# Tuning a minibinder against a Hymenobacter NadR/Ttd14 AAA domain-containing protein

The starting design is a 64-residue minibinder with three helices and two strands. It lies across a mostly helical face of its target, a NadR/Ttd14 AAA domain-containing protein from Hymenobacter. All structures and binding effects here are computed, not measured.

Target sequence: MDTLPVTNSSDSTPHAPVRVVLLGAESTGKTTLCQALAAAYSTAWVPEYGRQLTEEKMGALTFADHLHIAQRHRELEDELAAQARQFLFVDTNAITTALYSYYYYQRCDPALLQLARDCRTRYAHTVVCQPSIPFEADGWRGPEALRNVQQGTTLMQLDLLGIPYTCVDGSVDERVRQVRALLG

Starting binder: DAIERFKELFRKKVVPSDDIDFDELLEKMEENPDAIEIEEDDDGNLSFLINWKKLEDLLEELEQ

On the binder's first helix, F6, L9 and F10 gather around target M156, while K13 forms a salt bridge with target D159. The second strand runs past target Y102, T153 and L160, and the third helix meets target Y103, L146 and V149.

Each variant is made from and compared with the parent sequence, the best design so far. Residues belong to the binder unless marked as the target's.

## Variant 1: S17F, K53S, L59H

Loop residue S17 touches target A145. On the third helix, K53 meets target Y103 and L59 covers target A145 and L146. What do S17F, K53S and L59H do?

Result: Computed binding drops sharply, and the variant cannot be placed reliably. A bulky ring and a polar histidine may both fit poorly beside target A145.

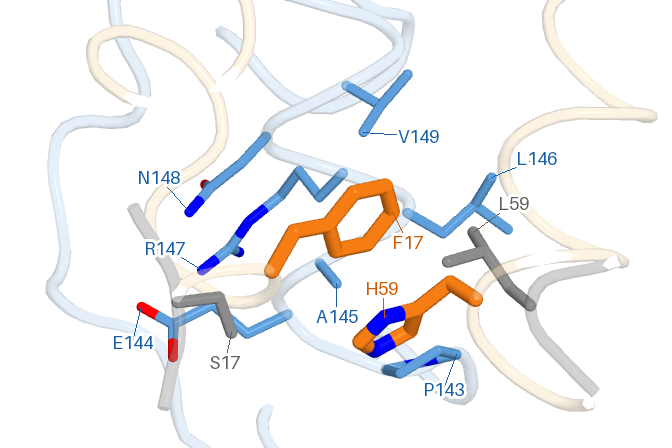
L59H and S17F laid onto the parent's pose near target A145 and L146, with old side chains gray, new ones orange and target residues blue. In every panel, a dashed line is a polar contact in that particular model; a bond that most other predictions lack is treated as absent in the text.

## Variant 2: F6N, D34N, L46Q, I50Q

F6 rests on target M156, and loop residue D34 has no steady partner. On the second strand, L46 grazes target L160 and I50 meets target T153. How do four amide side chains fare here?

Result: They are predicted to impair binding severely, leaving no dependable pose. Losing three hydrophobic side chains could weaken both interface and fold.

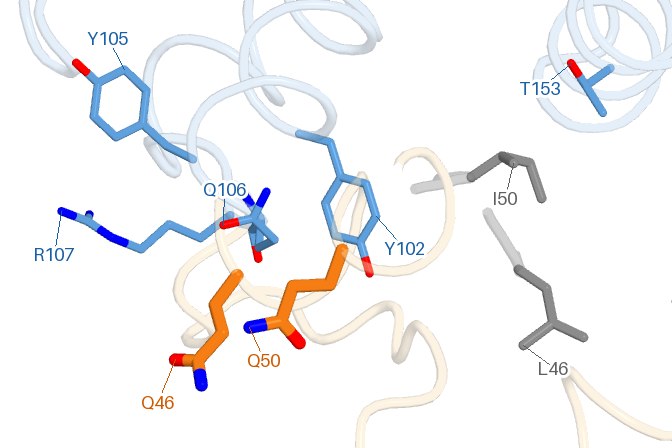
I50Q and L46Q laid onto the parent's pose, with target Y102, Q106 and T153.

## Variant 3: L25Q, D41L, E56K

Second-helix L25 makes no lasting target contact, first-strand D41 pairs with target R120, and third-helix E56 brushes target Y103 and L146. What follows from L25Q, D41L and E56K?

Result: Predicted binding is greatly reduced, and the pose is uncertain. Leucine cannot form the salt bridge and Q25 might disturb the fold, but neither effect is isolated.

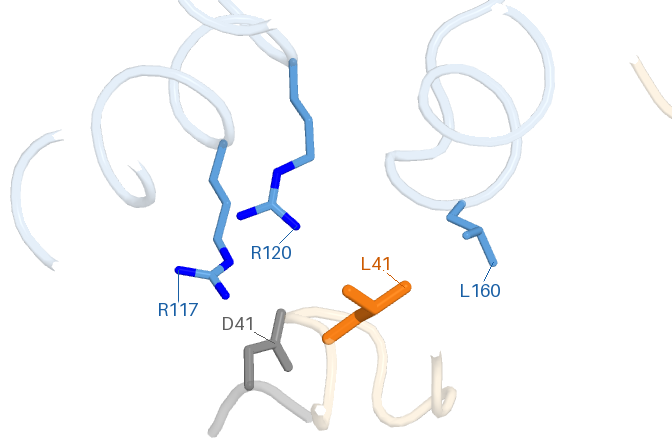
D41L laid onto the parent's pose, with target R117, R120 and L160.

## Variant 4: D19M, L46Q, I50T, L59F

Loop residue D19 has no steady partner, L46 grazes target L160, I50 meets target T153, and L59 covers target A145 and L146. What happens when all four change?

Result: Predicted binding is essentially unchanged, so the parent sequence stays. In a shifted pose, M19 reaches target P131, Q46 target R117 and R120, T50 target Y102, and F59 target V149. These gains may be offset by F10 leaving target V149 and M156.

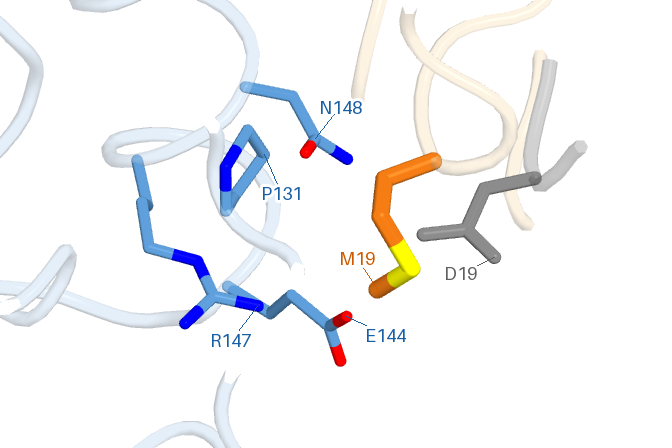
D19M near target P131, with the old binder laid onto the new pose.

## Variant 5: K13R, W52M, K53R

K13 lies on target L155 and M156, pairs with target D159 and hydrogen-bonds to target Y165. Third-helix W52 touches target L99, Y100, Y103 and Q150, and K53 meets target Y103. How do K13R, W52M and K53R compare?

Result: Computed binding goes up, and this becomes the parent sequence. R13 keeps lysine's contacts and adds target G152. M52 settles against target Y103, L146 and Q150, R53 only skims the surface, and D41 pairs with target R117. Arginine's reach or methionine's flexibility may improve the fit.

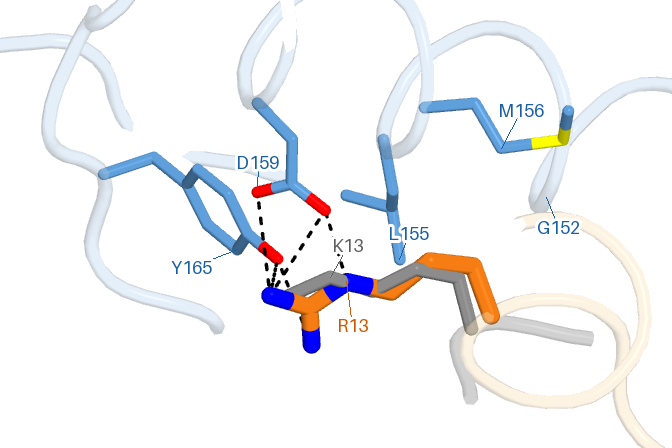
K13R with target G152, L155, M156, D159 and Y165.

## Variant 6: L9M, N51I, E56N

L9 covers target M156 and L160, loop residue N51 touches target Q106, and E56 now meets target L146 and hydrogen-bonds to target Y103. What do L9M, N51I and E56N do?

Result: Predicted binding is about the same, and the mutations are not kept. The pose shifts and I51 loses its contact. M9 covers the same patch and N56 bonds to the backbone of target Y103, so both may be adequate substitutes.

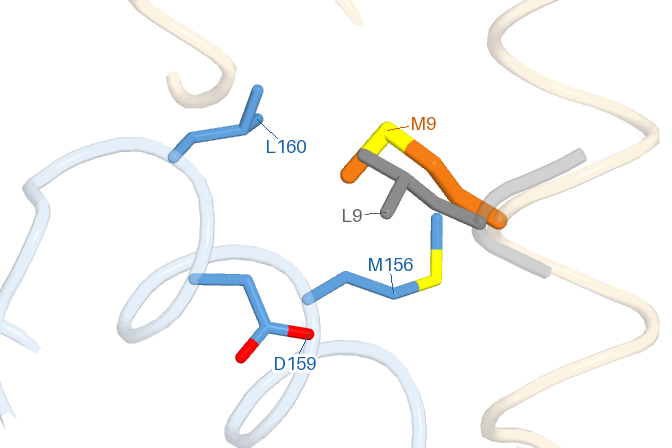
L9M with target M156, D159 and L160.

## Variant 7: P16Q, E37V, L46V, M52I

Loop residue P16 brushes target N148, first-strand E37 meets target Y102, and L46 grazes target L160. M52 lies against target Y103, L146 and Q150. What comes of replacing them?

Result: The mutations are predicted to destabilize the complex greatly, and no reliable pose emerges. Branched isoleucine may fit poorly where methionine bends, though the other mutations could be responsible.

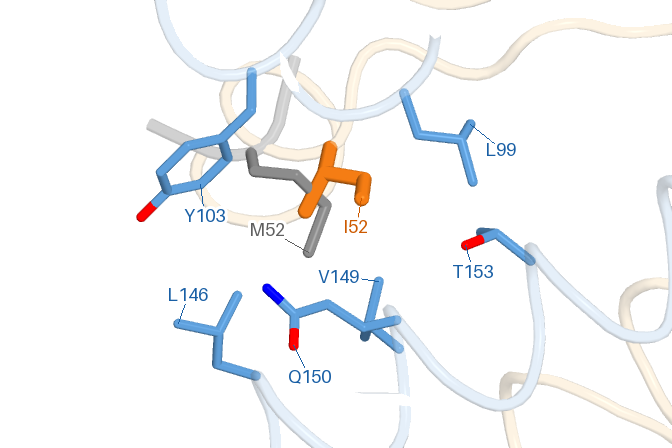
M52I with target Y103, L146 and Q150.

## Variant 8: F6H, F48S, L49I, N51K

F6 touches target M156, second-strand F48 and L49 meet target L160 and Y102 respectively, and N51 touches target Q106. How do F6H, F48S, L49I and N51K fare?

Result: Computed binding falls steeply, with no trustworthy placement. Replacing two phenylalanines with polar residues probably removes hydrophobic cover from target M156 and L160.

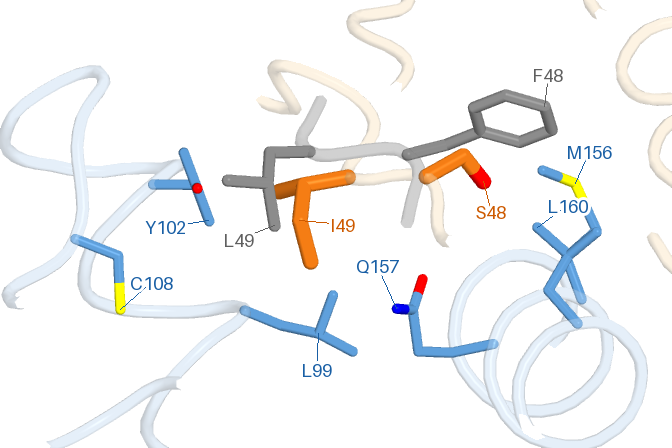
L49I and F48S with target Y102, M156 and L160.

## Variant 9: L59V

L59 rests on target L146. What does the shorter valine do?

Result: Predicted binding is effectively unchanged, and L59 stays. Valine still reaches target L146, suggesting that a smaller hydrophobic side chain suffices.

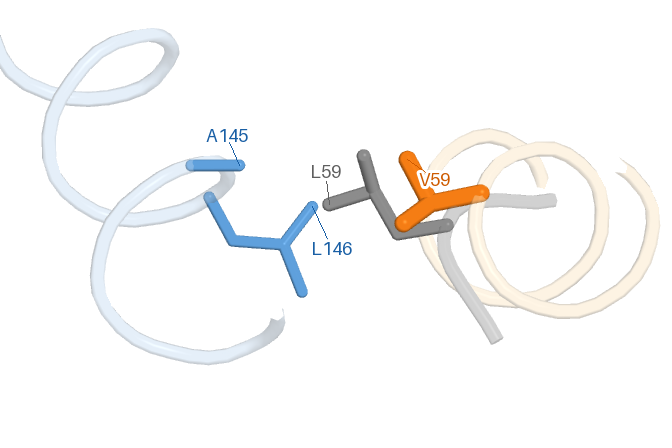
L59V with target A145 and L146.

## Variant 10: L9R, R13K, E37Q, D41E

L9 covers target M156 and L160, and E37 meets target Y102. R13 and D41 form salt bridges with target D159 and R117 respectively. What happens when these four mutate?

Result: Predicted binding is reduced. R9 and K13 keep the same partners, but Q37 and E41 disengage, and F10 leaves target M156. Those losses, or a charge on the hydrophobic patch, may account for it.

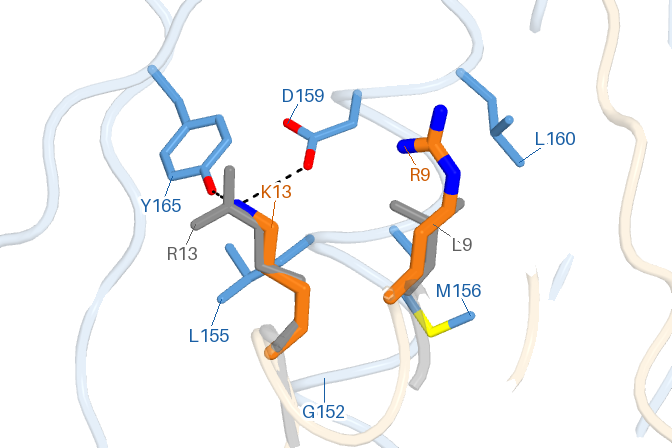
R13K and L9R with target M156, D159, L160 and Y165.

## Variant 11: E39N

First-strand E39 now only grazes target L113. What does a neutral asparagine do here?

Result: E39N is predicted to improve binding greatly and joins the parent sequence. N39 has no steady target contact. F48 gains target T153 and Q157, while E37 loses target Y102 and D41 loses target R117. Removing the charge may let the strands settle differently, but the contacts do not explain so large a gain.

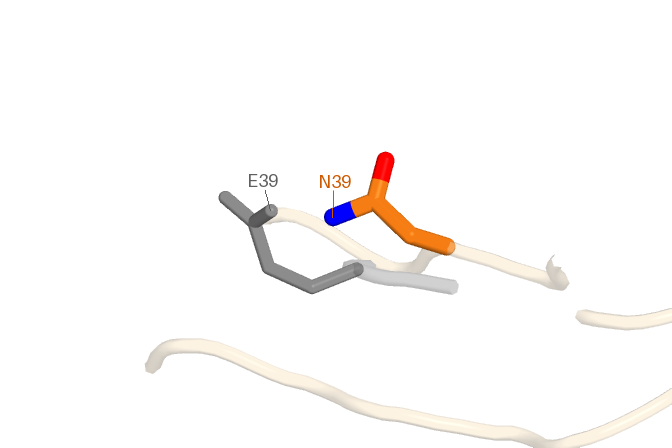
E39N, with the old binder laid onto the new pose and no target residue close enough to draw.

## Variant 12: S17W

S17 sits against target A145. How does tryptophan fare in its place?

Result: Computed binding goes far down, and no convincing pose remains. The large ring probably lacks room, which would also fit the earlier variant containing S17F.

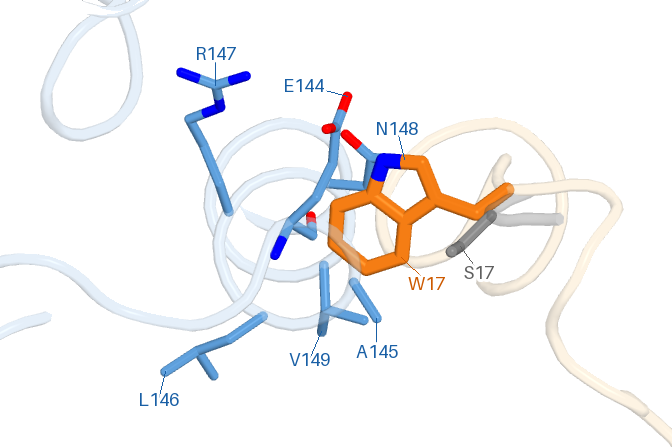
S17W laid onto the parent's pose near target E144, A145 and N148.

## Variant 13: P16F, F22T, L49K, E63M

P16 brushes target N148, second-helix F22 now has no steady partner, L49 meets target Y102, and third-helix E63 grazes target P143. What follows from these four mutations?

Result: Predicted binding is improved, and all four enter the parent sequence. F16 spreads over target A145, N148 and V149, and M63 reaches target R141 and G142. K49 keeps target Y102, T22 stays unengaged, and F48 adds target L99. The new nonpolar packing plausibly outweighs contacts lost by F10, V14 and S17.

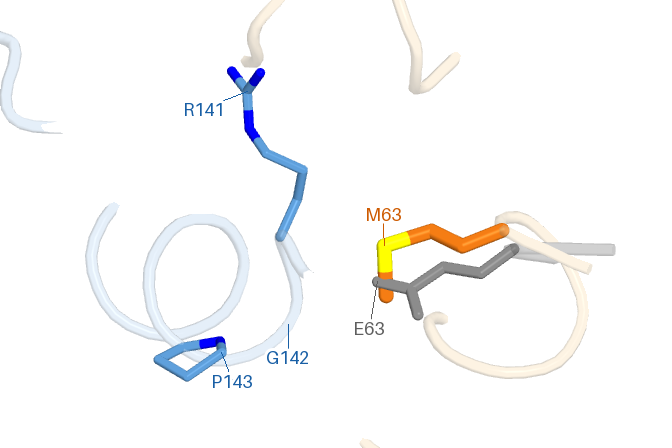
E63M with target R141, G142 and P143.

## Variant 14: R13K, E37S, N51D, M52P

R13 pairs with target D159, E37 has no steady partner, and N51 touches target Q106. M52 meets target Y103, Y104 and L146 and shares a backbone hydrogen bond with that Y103. What do R13K, E37S, N51D and M52P do?

Result: They are predicted to impair binding strongly. K13 keeps arginine's partners, but D51 makes only glancing contact and P52 touches only target Y103. The backbone bond disappears, probably because proline has no amide hydrogen to donate.

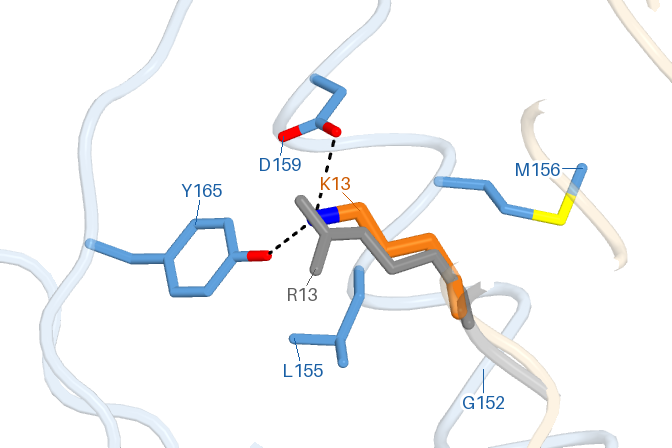
R13K with target M156, D159 and Y165.

## Variant 15: F6L, L9W, F48I, M63L

F6 and L9 share target M156, F48 spans target L99, T153, M156 and L160, and M63 covers target R141 and G142. How do other hydrophobic residues compare?

Result: Predicted binding is much reduced, although W9 hydrogen-bonds to target D159. L6 scarcely reaches target M156 and F10 leaves it, while I48 loses target L99 and L63 loses target G142. Shape seems to matter as well as hydrophobicity.

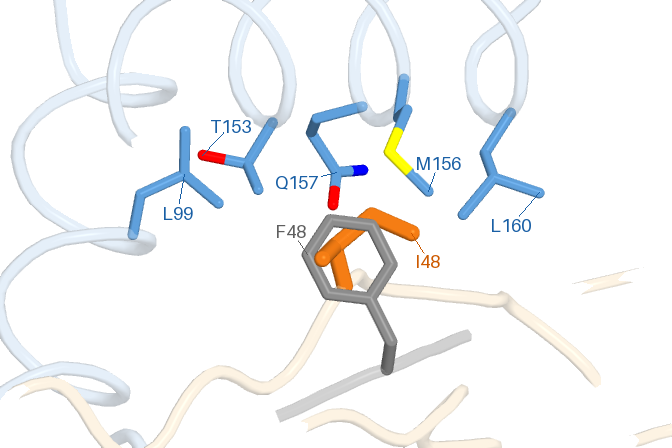
F48I with target L99, T153, M156 and L160.

## Variant 16: F48M, K49R, L59I

F48 spans target L99, T153, M156 and L160, K49 meets target Y102, and L59 covers target A145 and L146. What comes of F48M, K49R and L59I?

Result: The set is predicted to destabilize the complex severely. R49 and I59 keep the same partners, but M48 loses target L99 and L160, making the missing ring the likeliest cause.

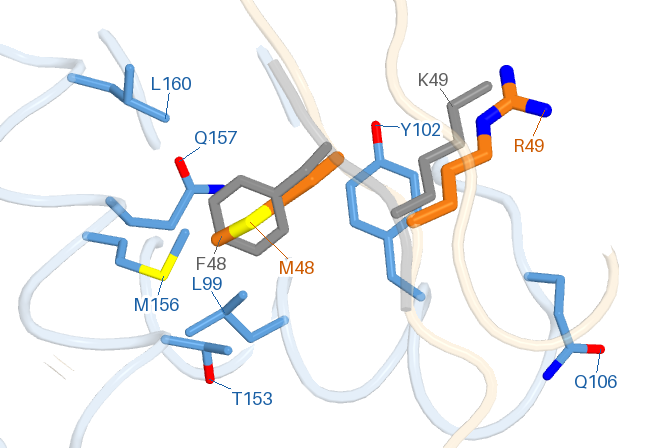
F48M and K49R with target L99, Y102, M156 and L160.

## The final design

The best design is variant 13, whose predicted binding is far better than the starting design's. It carries K13R, P16F, F22T, E39N, L49K, W52M, K53R and E63M.

Final binder: DAIERFKELFRKRVVFSDDIDTDELLEKMEENPDAIEINEDDDGNLSFKINMRKLEDLLEELMQ

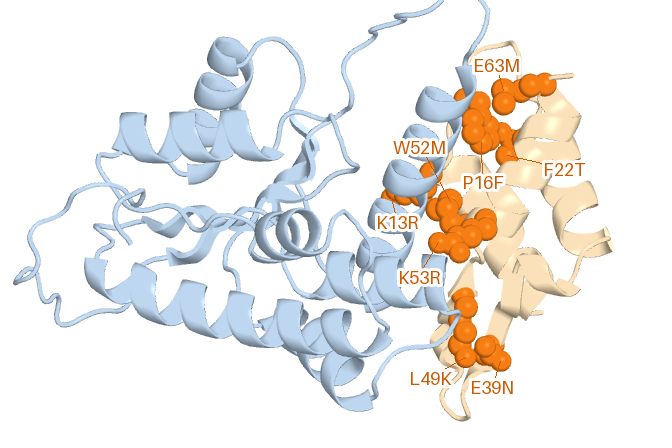
The final complex, with the target pale blue, the binder pale orange and mutated side chains as orange spheres.

## What this target wants from a binder

The predictions favor hydrophobic cover over the target's M156 and L160 patch, supplied by F6, L9, F10 and an aromatic F48 that also reaches target L99. Alongside it, they favor a long positive side chain at 13 to pair with target D159.

The best model also lays F16 over target A145, N148 and V149, flexible M52 against target Y103 with a backbone hydrogen bond, and M63 against target R141 and G142. These arrive with other mutations, so their separate worth is uncertain. Single mutations favor neutral asparagine over glutamate at 39 and allow leucine or valine at 59.

The predictions argue against a bulky residue at 17. Less certainly, because the evidence comes from combined mutations, they disfavor proline at 52 and smaller or polar replacements for the phenylalanines at 6 and 48.